Mutating a nanobody against a bacterial DUF3303 domain-containing protein

Target sequence: MQTYIVHWQFPDQESHMQGAEAFAGFVEGGCEGDEFDGFKVLNRVVNPEGANGWAIVESSNHQNIWKWSSIWVDNFGVEIEVTPVLTDKEFLSVHKEIAAASN

Starting nanobody: QVQLVESGGGLVQAGGSLRLSCAASGSFRILLEMGWYRQAPGKQRDFLAVIRRRGRTNYADSVKGRFTISRDNAKNTAYLQMNSLKVEDTAVYYCAALVISGGILDYWGQGTQVTVSS

A model of the two together, with the target as the first chain:
Amino acid sequence: MQTYIVHWQFPDQESHMQGAEAFAGFVEGGCEGDEFDGFKVLNRVVNPEGANGWAIVESSNHQNIWKWSSIWVDNFGVEIEVTPVLTDKEFLSVHKEIAAASN
Amino acid sequence: QVQLVESGGGLVQAGGSLRLSCAASGSFRILLEMGWYRQAPGKQRDFLAVIRRRGRTNYADSVKGRFTISRDNAKNTAYLQMNSLKVEDTAVYYCAALVISGGILDYWGQGTQVTVSS
Repeated sequence: MQTYIVHWQFPDQESHMQGAEAFAGFVEGGCEGDEFDGFKVLNRVVNPEGANGWAIVESSNHQNIWKWSSIWVDNFGVEIEVTPVLTDKEFLSVHKEIAAASN
Repeated sequence: QVQLVESGGGLVQAGGSLRLSCAASGSFRILLEMGWYRQAPGKQRDFLAVIRRRGRTNYADSVKGRFTISRDNAKNTAYLQMNSLKVEDTAVYYCAALVISGGILDYWGQGTQVTVSS
């Protein structure tokens, strides 16, 4: 499992209005689909003024991120940007390895 | 509740055409993708076609070029135009939809019989 930041952007106002209605229903249903084998949303925030938002996710591969996002892309034209990141613990672990190798 | 009602099935001669309709009704926030499947006696249910809300489609290879899926979002209805029908197209045809209604849920119609005679 690795950590990613996912940024999504609705392409226009009509898609955003319809996507917001869909997202409201998704949240009312308990956000089913935000967790499955090899994938989990850790946190999500929305920016309604910008018609976009961000999620921090754990995923075992890129394929699971696409499985998670594809319904939004296919039905609303959402643009997705995925950035691999490190947690504090992961950063520290790698930092220690690098320091040891420089010895 | 969401209901999907198929119509337009029946008996047709080989080489003929039929147009199936699937109307979605009931309590839902938004209708996402809609699709068509079929099941012949003693066989597994086969995917035929799907159409997304923005109009993007995918087809099974077995029907590509003969079948066309379309939708009217104002009527919450999907259509399957079936041309150049073959005896092997004989099956029960099912409409399916992915719907936002207190979550993302799959719904299926009751099915409509299509019989192609030689």

The site is formed by two helical stretches of the target, Q18 to G29 and I71 to F76, plus the loop residue G77. It mixes hydrophobic side chains with polar and acidic ones, and all three binder CDR loops reach it. Residues are numbered sequentially along each chain, not by an antibody scheme. Every structure and outcome here is computed, and none is measured.

The first candidate is I30Q+L32R+R56M. In CDR1, I30 rests against target Q18, A22 and F76, and L32 against target I71, N75 and F76. In CDR2, R56 forms a salt bridge with target D74. The binder is predicted to lose affinity relative to the starting design, which remains the running best. No reliable pose emerges. Making two hydrophobic residues polar and removing a charge pair could each cost something.

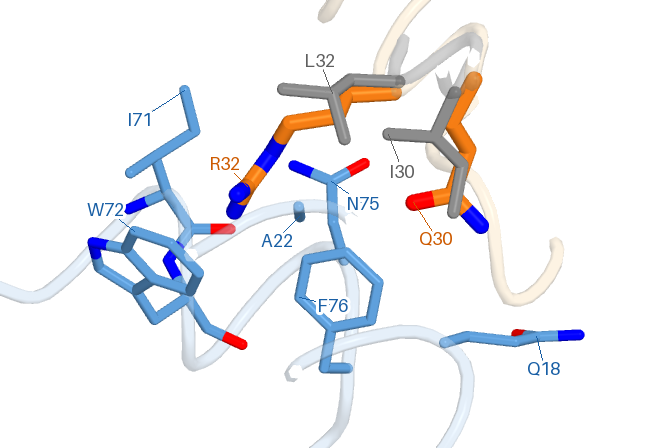
L32R and I30Q, laid onto the earlier pose near target A22, I71 and F76, with old side chains gray, new ones orange and target residues blue. Each close-up shows one of several predicted models, with close polar atoms joined by dashes; some don't hold up in repeat predictions, and the text doesn't count them.

I100F changes a CDR3 residue that lies against target A22 and G25. Modelled in complex, the variant appears to be a weaker binder. Its placement is uncertain, but a rigid ring may fit poorly this close to the helix backbone.

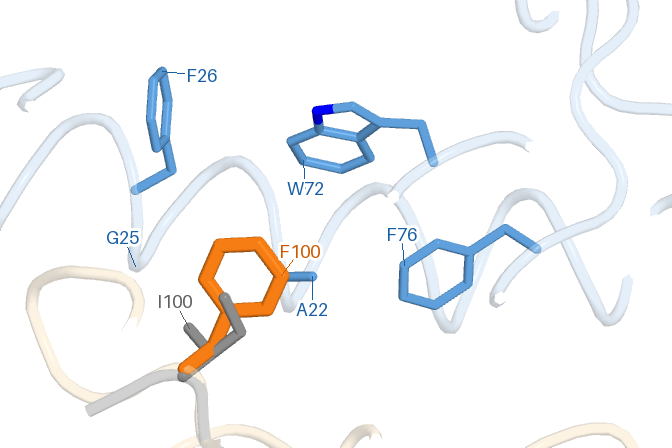
I100F with target A22, G25, F26, W72 and F76.

I100L alters the same contact with target A22 and G25, moving the side chain's branch one carbon outward. This hurts predicted binding, and the model settles on no clear pose. Size and hydrophobicity hardly change, so shape probably matters here.

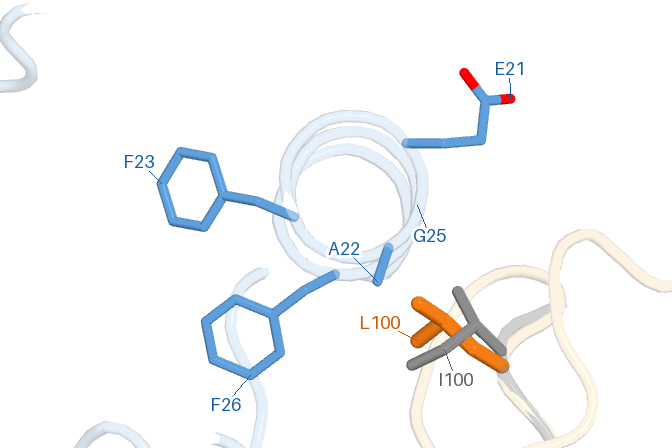
I100L with target A22, G25 and F26.

R29G+L32I+R56Y replaces CDR1 R29, which pairs with target E21 and E28, along with L32 on the I71/F76 patch and R56 opposite target D74. Predicted affinity falls below the running best. There is no dependable pose to inspect. Losing both arginines on an acidic surface is a plausible cause, though L32I may share the blame.

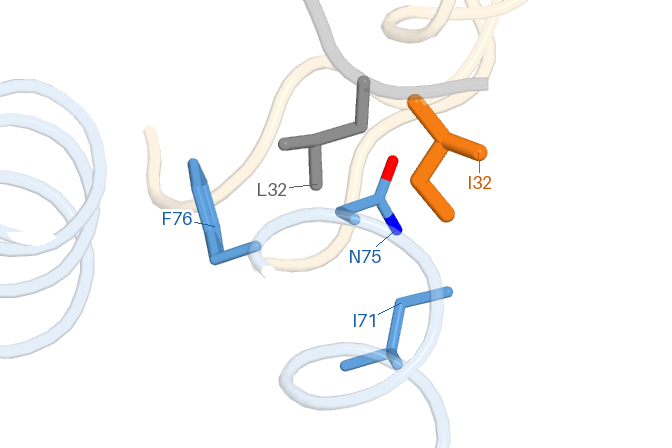
L32I with target I71, N75 and F76.

L32S changes only the leucine that touches target I71, N75 and F76. The modelled variant looks like a weaker binder and cannot be placed with confidence. Serine is probably too small and polar to cover this patch.

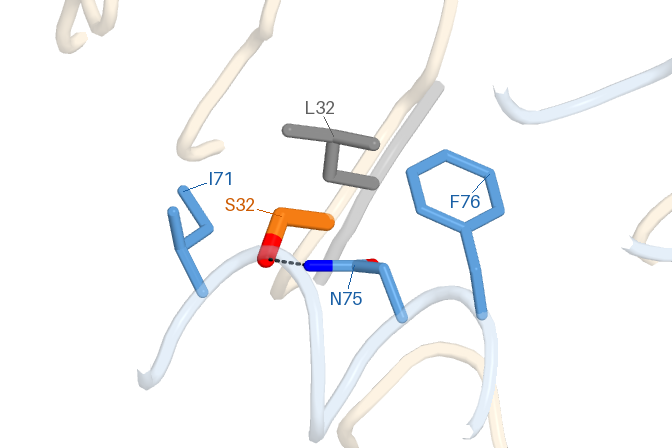
L32S with target I71, N75 and F76.

I100M puts an unbranched side chain where isoleucine meets target A22 and G25. It helps predicted binding and becomes the running best. M100 keeps both contacts and also reaches target F26 and W72. Elsewhere, binder R29 gains contact with target A24, while L98 eases off target I71. A slender, flexible chain seems able to reach the aromatic residues in a way that branched or ring-shaped ones cannot.

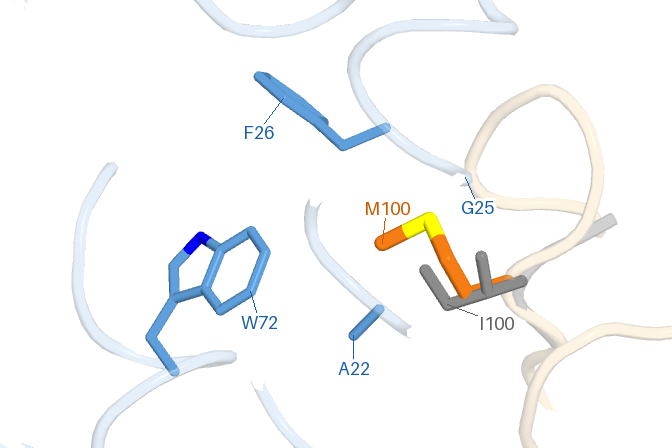
I100M with target A22, G25, F26 and W72.

G102K adds a side chain to a CDR3 position that only grazes target G25, E28 and G29. The binder is expected to gain affinity, and the mutation is kept. K102 lies against target E28, while a backbone hydrogen bond between binder E33 and target N75 disappears. The added surface and a positive charge near glutamate probably help, although no salt bridge is seen.

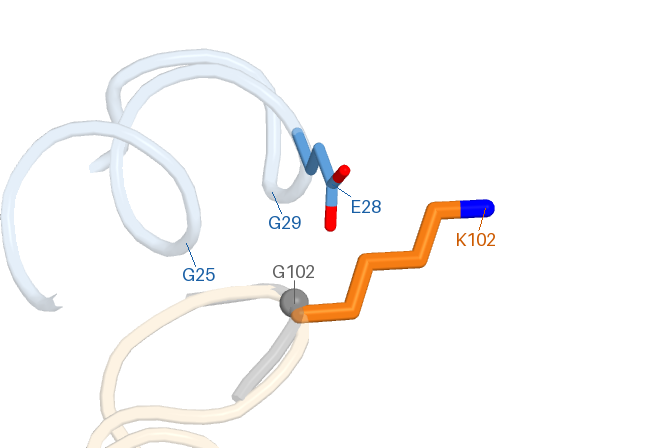
G102K with target G25, E28 and G29.

Next is I30F+R52S+S101G. I30 touches target Q18, A22 and F76. R52, in CDR2, lies against target D74 and N75 and pairs with the D74 charge, while S101, in CDR3, only brushes target G25. The variant is modelled as a stronger binder, and all three mutations carry forward. F30 extends its contact to target E21, S52 hydrogen-bonds to the D74 backbone, and G101 stays marginal. Binder R53 and R54 gain hydrogen bonds to the backbone of target N75 and D74, respectively. Together these may outweigh the lost salt bridge and the new proximity of binder E33 to the like-charged D74, but no mutation can be credited alone.

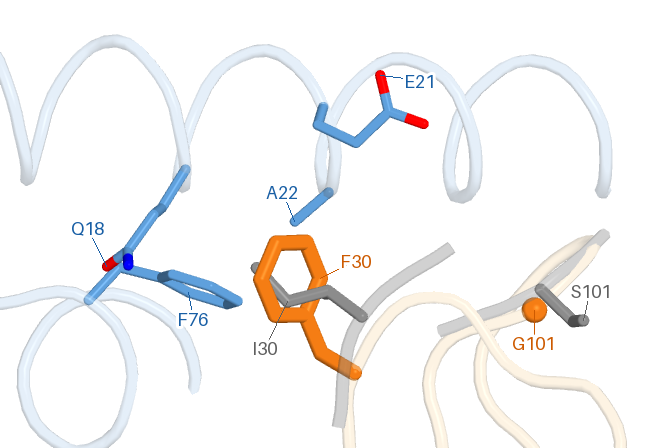
I30F and S101G with target Q18, E21, A22 and F76.

L32K+S52G+R54Y changes L32 on the hydrophobic patch, S52 at the target D74 backbone, and CDR2 R54, which runs along target D74 to G77. The combination hurts predicted binding badly and gives no trustworthy pose. A charge against target I71 and F76 is one suspect, and the missing serine hydroxyl is another.

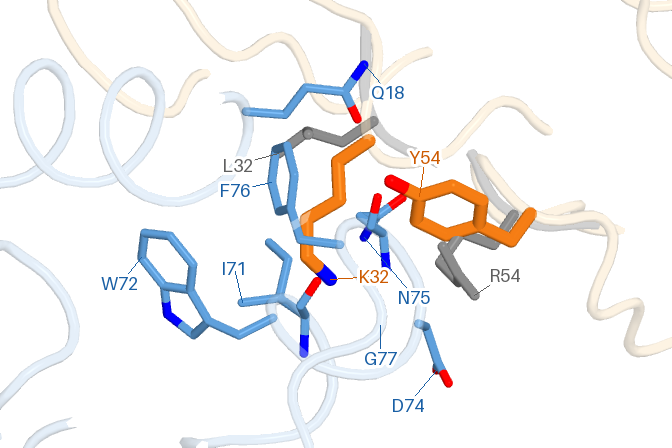
R54Y and L32K, laid onto the earlier pose near target I71, D74, N75 and F76.

F30L+L32Y+R54Q alters three residues that all touch target F76, with F30 also covering target Q18, E21 and A22. Affinity is predicted to drop far below the running best. The pose is unresolved, so it can only be inferred that shrinking position 30 while enlarging position 32 may spoil the fit around F76.

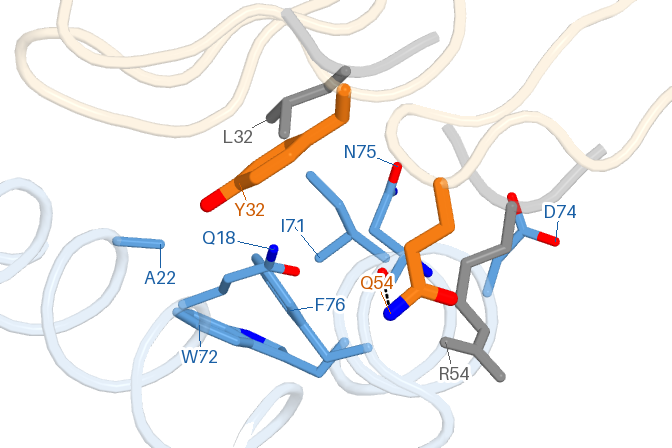
R54Q and L32Y with target I71, D74, N75 and F76.

G101R replaces a glycine that has only a glancing contact with target G25. In the model, the variant is a much weaker binder. R101 adds no real contact, M100 loses target W72, and R53 loses a hydrogen bond to the target N75 backbone. A large side chain here may shift the loop and unseat the neighboring methionine.

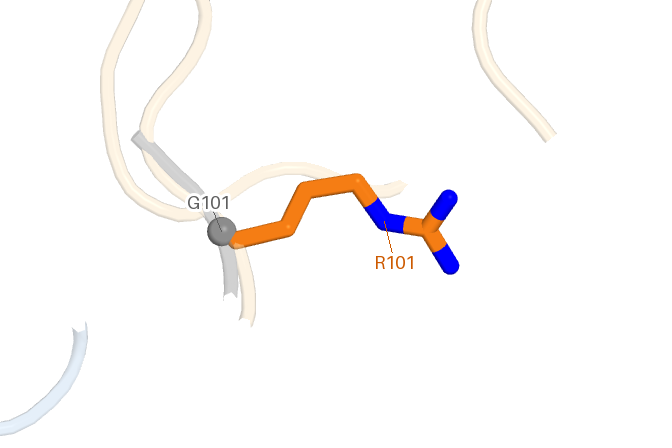
G101R, with no target residue close enough to be drawn.

L32F sets an aromatic ring where leucine meets target I71, N75 and F76. It hurts predicted binding sharply. F32 touches the same residues, but its neighbors rearrange: R29 trades target G25 for A24, F30 trades target E21 for N75, and R53 loses its hydrogen bond to target Q18. The extra bulk seems to displace them. Taken with L32S, this suggests that the position needs both hydrophobicity and a particular size.

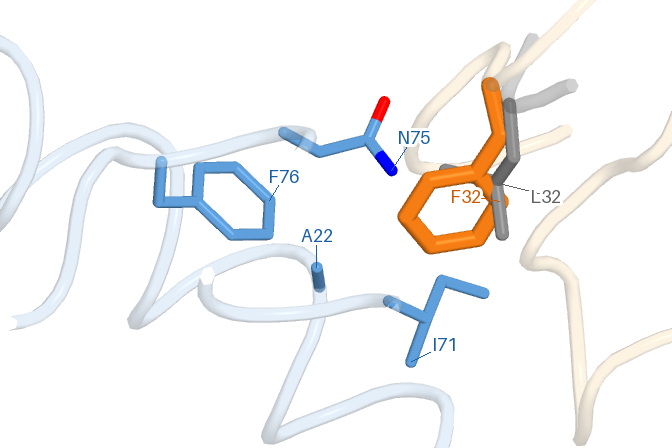
L32F with target A22, I71, N75 and F76.

L32F+S52T+I104N combines that ring with changes to S52, bonded to the target D74 backbone, and CDR3 I104, which rests on target I71. A large loss in affinity is predicted, with no convincing pose. L32F could account for this by itself, so little is learned about the other two.

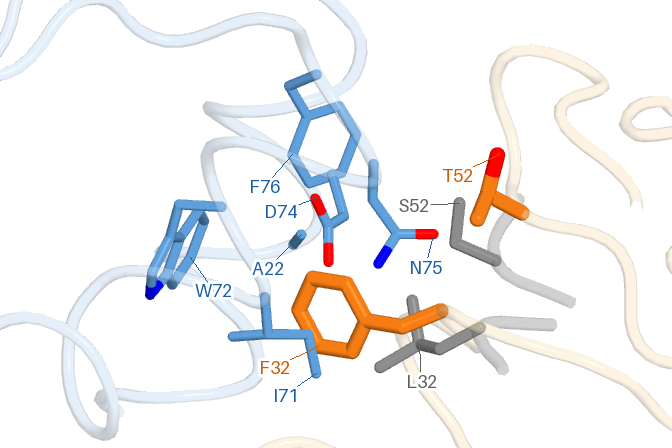
L32F and S52T with target I71, D74, N75 and F76.

S52P+R53Y+I104L changes S52 at target D74, I104 at target I71, and CDR2 R53, which hydrogen-bonds to target Q18 and N75 and touches F76. The modelled variant appears weaker than the running best. P52 contacts D74 and N75 but cannot donate serine's hydrogen bond. Y53 keeps the Q18 bond and only part of the bonding to N75, while L104 still meets I71. Binder E33 also loses its hydrogen bond to N75. The thinner polar network probably outweighs the gains, which include a salt bridge from R54 to target D12.

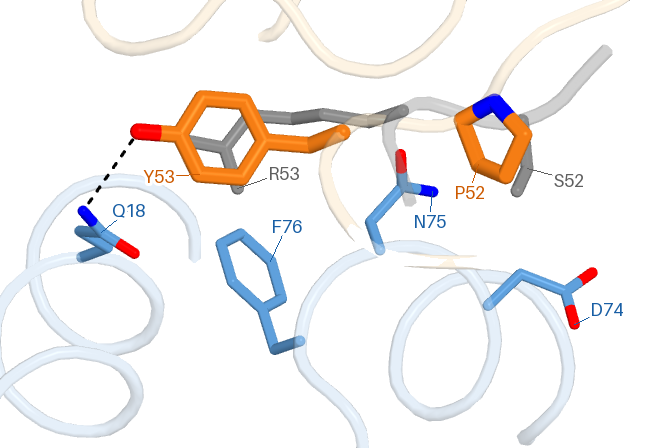
R53Y and S52P with target Q18, D74, N75 and F76.

L32F+L98I+G103D changes L32 on its patch and two CDR3 residues: L98, which skims target I71, and G103, whose backbone bonds to that of target G25. Predicted binding suffers heavily, and the binder has no settled placement. Beyond the known cost of L32F, an aspartate may sit poorly so close to the acidic helix.

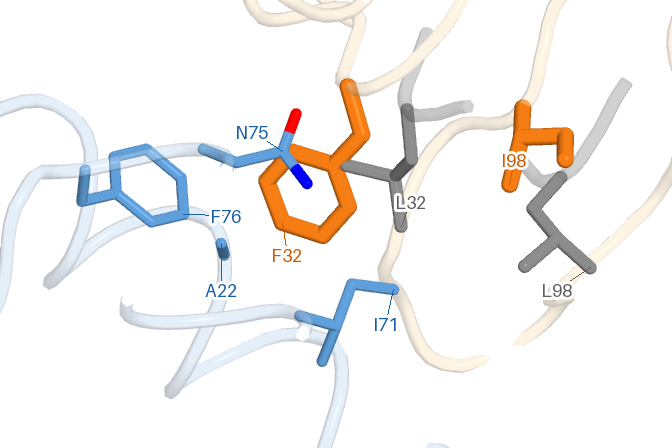
L32F and L98I with target A22, I71, N75 and F76.

S52K+R54Y+M100L replaces S52 and R54, both bonded to the target D74 backbone, and M100, which reaches target F26 and W72. The expected affinity is far lower than that of the running best, and no firm pose is found. Leucine has already fared poorly at position 100, though the bulkier CDR2 residues may add to the loss.

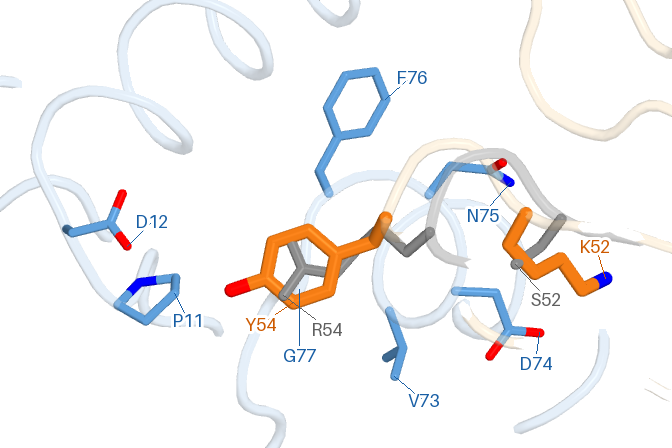
R54Y and S52K with target V73, D74, N75 and F76.

R54L+K102R+D106E changes R54 along target D74 to G77, K102, by now only loosely near target E28, and CDR3 D106, which has no lasting target contact. The variant is modelled as a stronger binder and becomes the running best. L54 gives up G77 but keeps the other contacts, including the backbone bond to D74, which needs no particular side chain. R102 lies against E28 and hydrogen-bonds to its backbone, binder I104 regains target F26, and E106 stays clear of the target. Firmer CDR3 contact is a plausible reason, but the mutations are not tested separately.

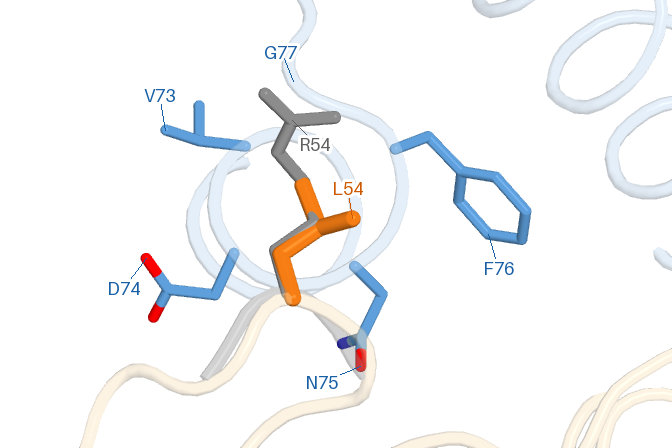
R54L with target V73, D74, N75, F76 and G77.

R29K+L32D+R56I changes R29, which pairs with target E21 and E28 and bonds to the E21 backbone, L32 on the hydrophobic patch, and R56, the partner of target D74. This does severe harm to predicted binding and leaves the pose undetermined. Burying an aspartate against I71 and F76 is probably costly, as may be losing the D74 salt bridge.

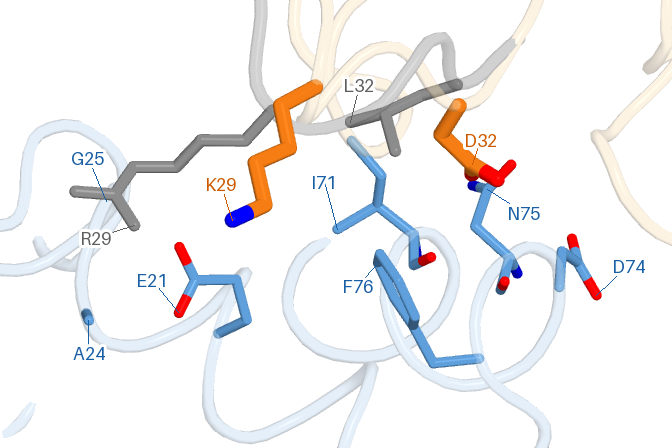
R29K and L32D, laid onto the earlier pose near target E21, I71, N75 and F76.

M100K swaps the methionine touching target A22, G25, F26 and W72 for another long, unbranched residue. A large drop in affinity is predicted, without a credible pose. Reach alone seems insufficient, since lysine would carry a charge into nonpolar surroundings.

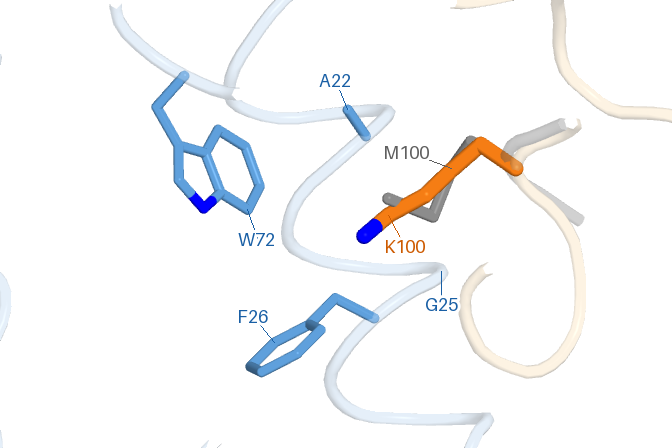
M100K with target A22, G25, F26 and W72.

The best design overall carries I30F+R52S+R54L+I100M+S101G+G102R+D106E. It is predicted to bind far better than the start, with a confidently modelled interface.

Final nanobody: QVQLVESGGGLVQAGGSLRLSCAASGSFRFLLEMGWYRQAPGKQRDFLAVISRLGRTNYADSVKGRFTISRDNAKNTAYLQMNSLKVEDTAVYYCAALVMGRGILEYWGQGTQVTVSS

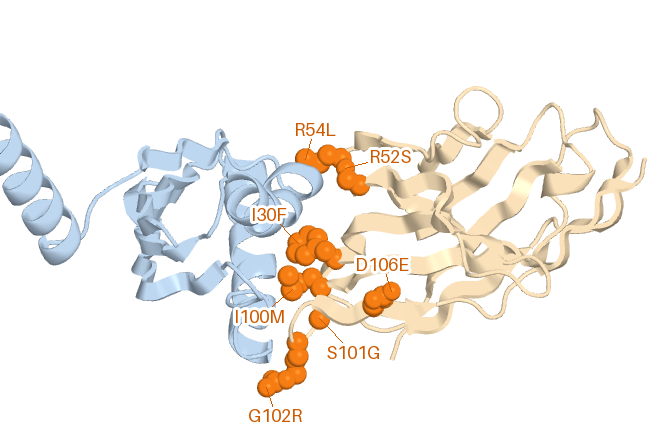
The final complex, with the target pale blue, the binder pale orange and side chains that differ from the start as orange spheres.

The predictions favor a closely fitted hydrophobic center. Binder position 100 does best with methionine, slim and uncharged, reaching target F26 and W72. Position 32 favors leucine against target I71 and F76, flanked in the best design by F30 and I104.

Around that center, the favored design places arginines at 29, 56 and 102 opposite target E21, E28 and D74. S52, R53, the L54 backbone and E33 supply hydrogen bonds around target D74 and N75, with R53 also reaching Q18, and G103 bonds to the target G25 backbone. Support for most of these comes from contacts and combined mutations, so their individual value is less certain.

The predictions argue against serine or phenylalanine at 32, against leucine, phenylalanine or lysine at 100, and against arginine at 101. Added positive charge appears useful where it faces an acidic residue, as at 102, and costly in or beside the hydrophobic center.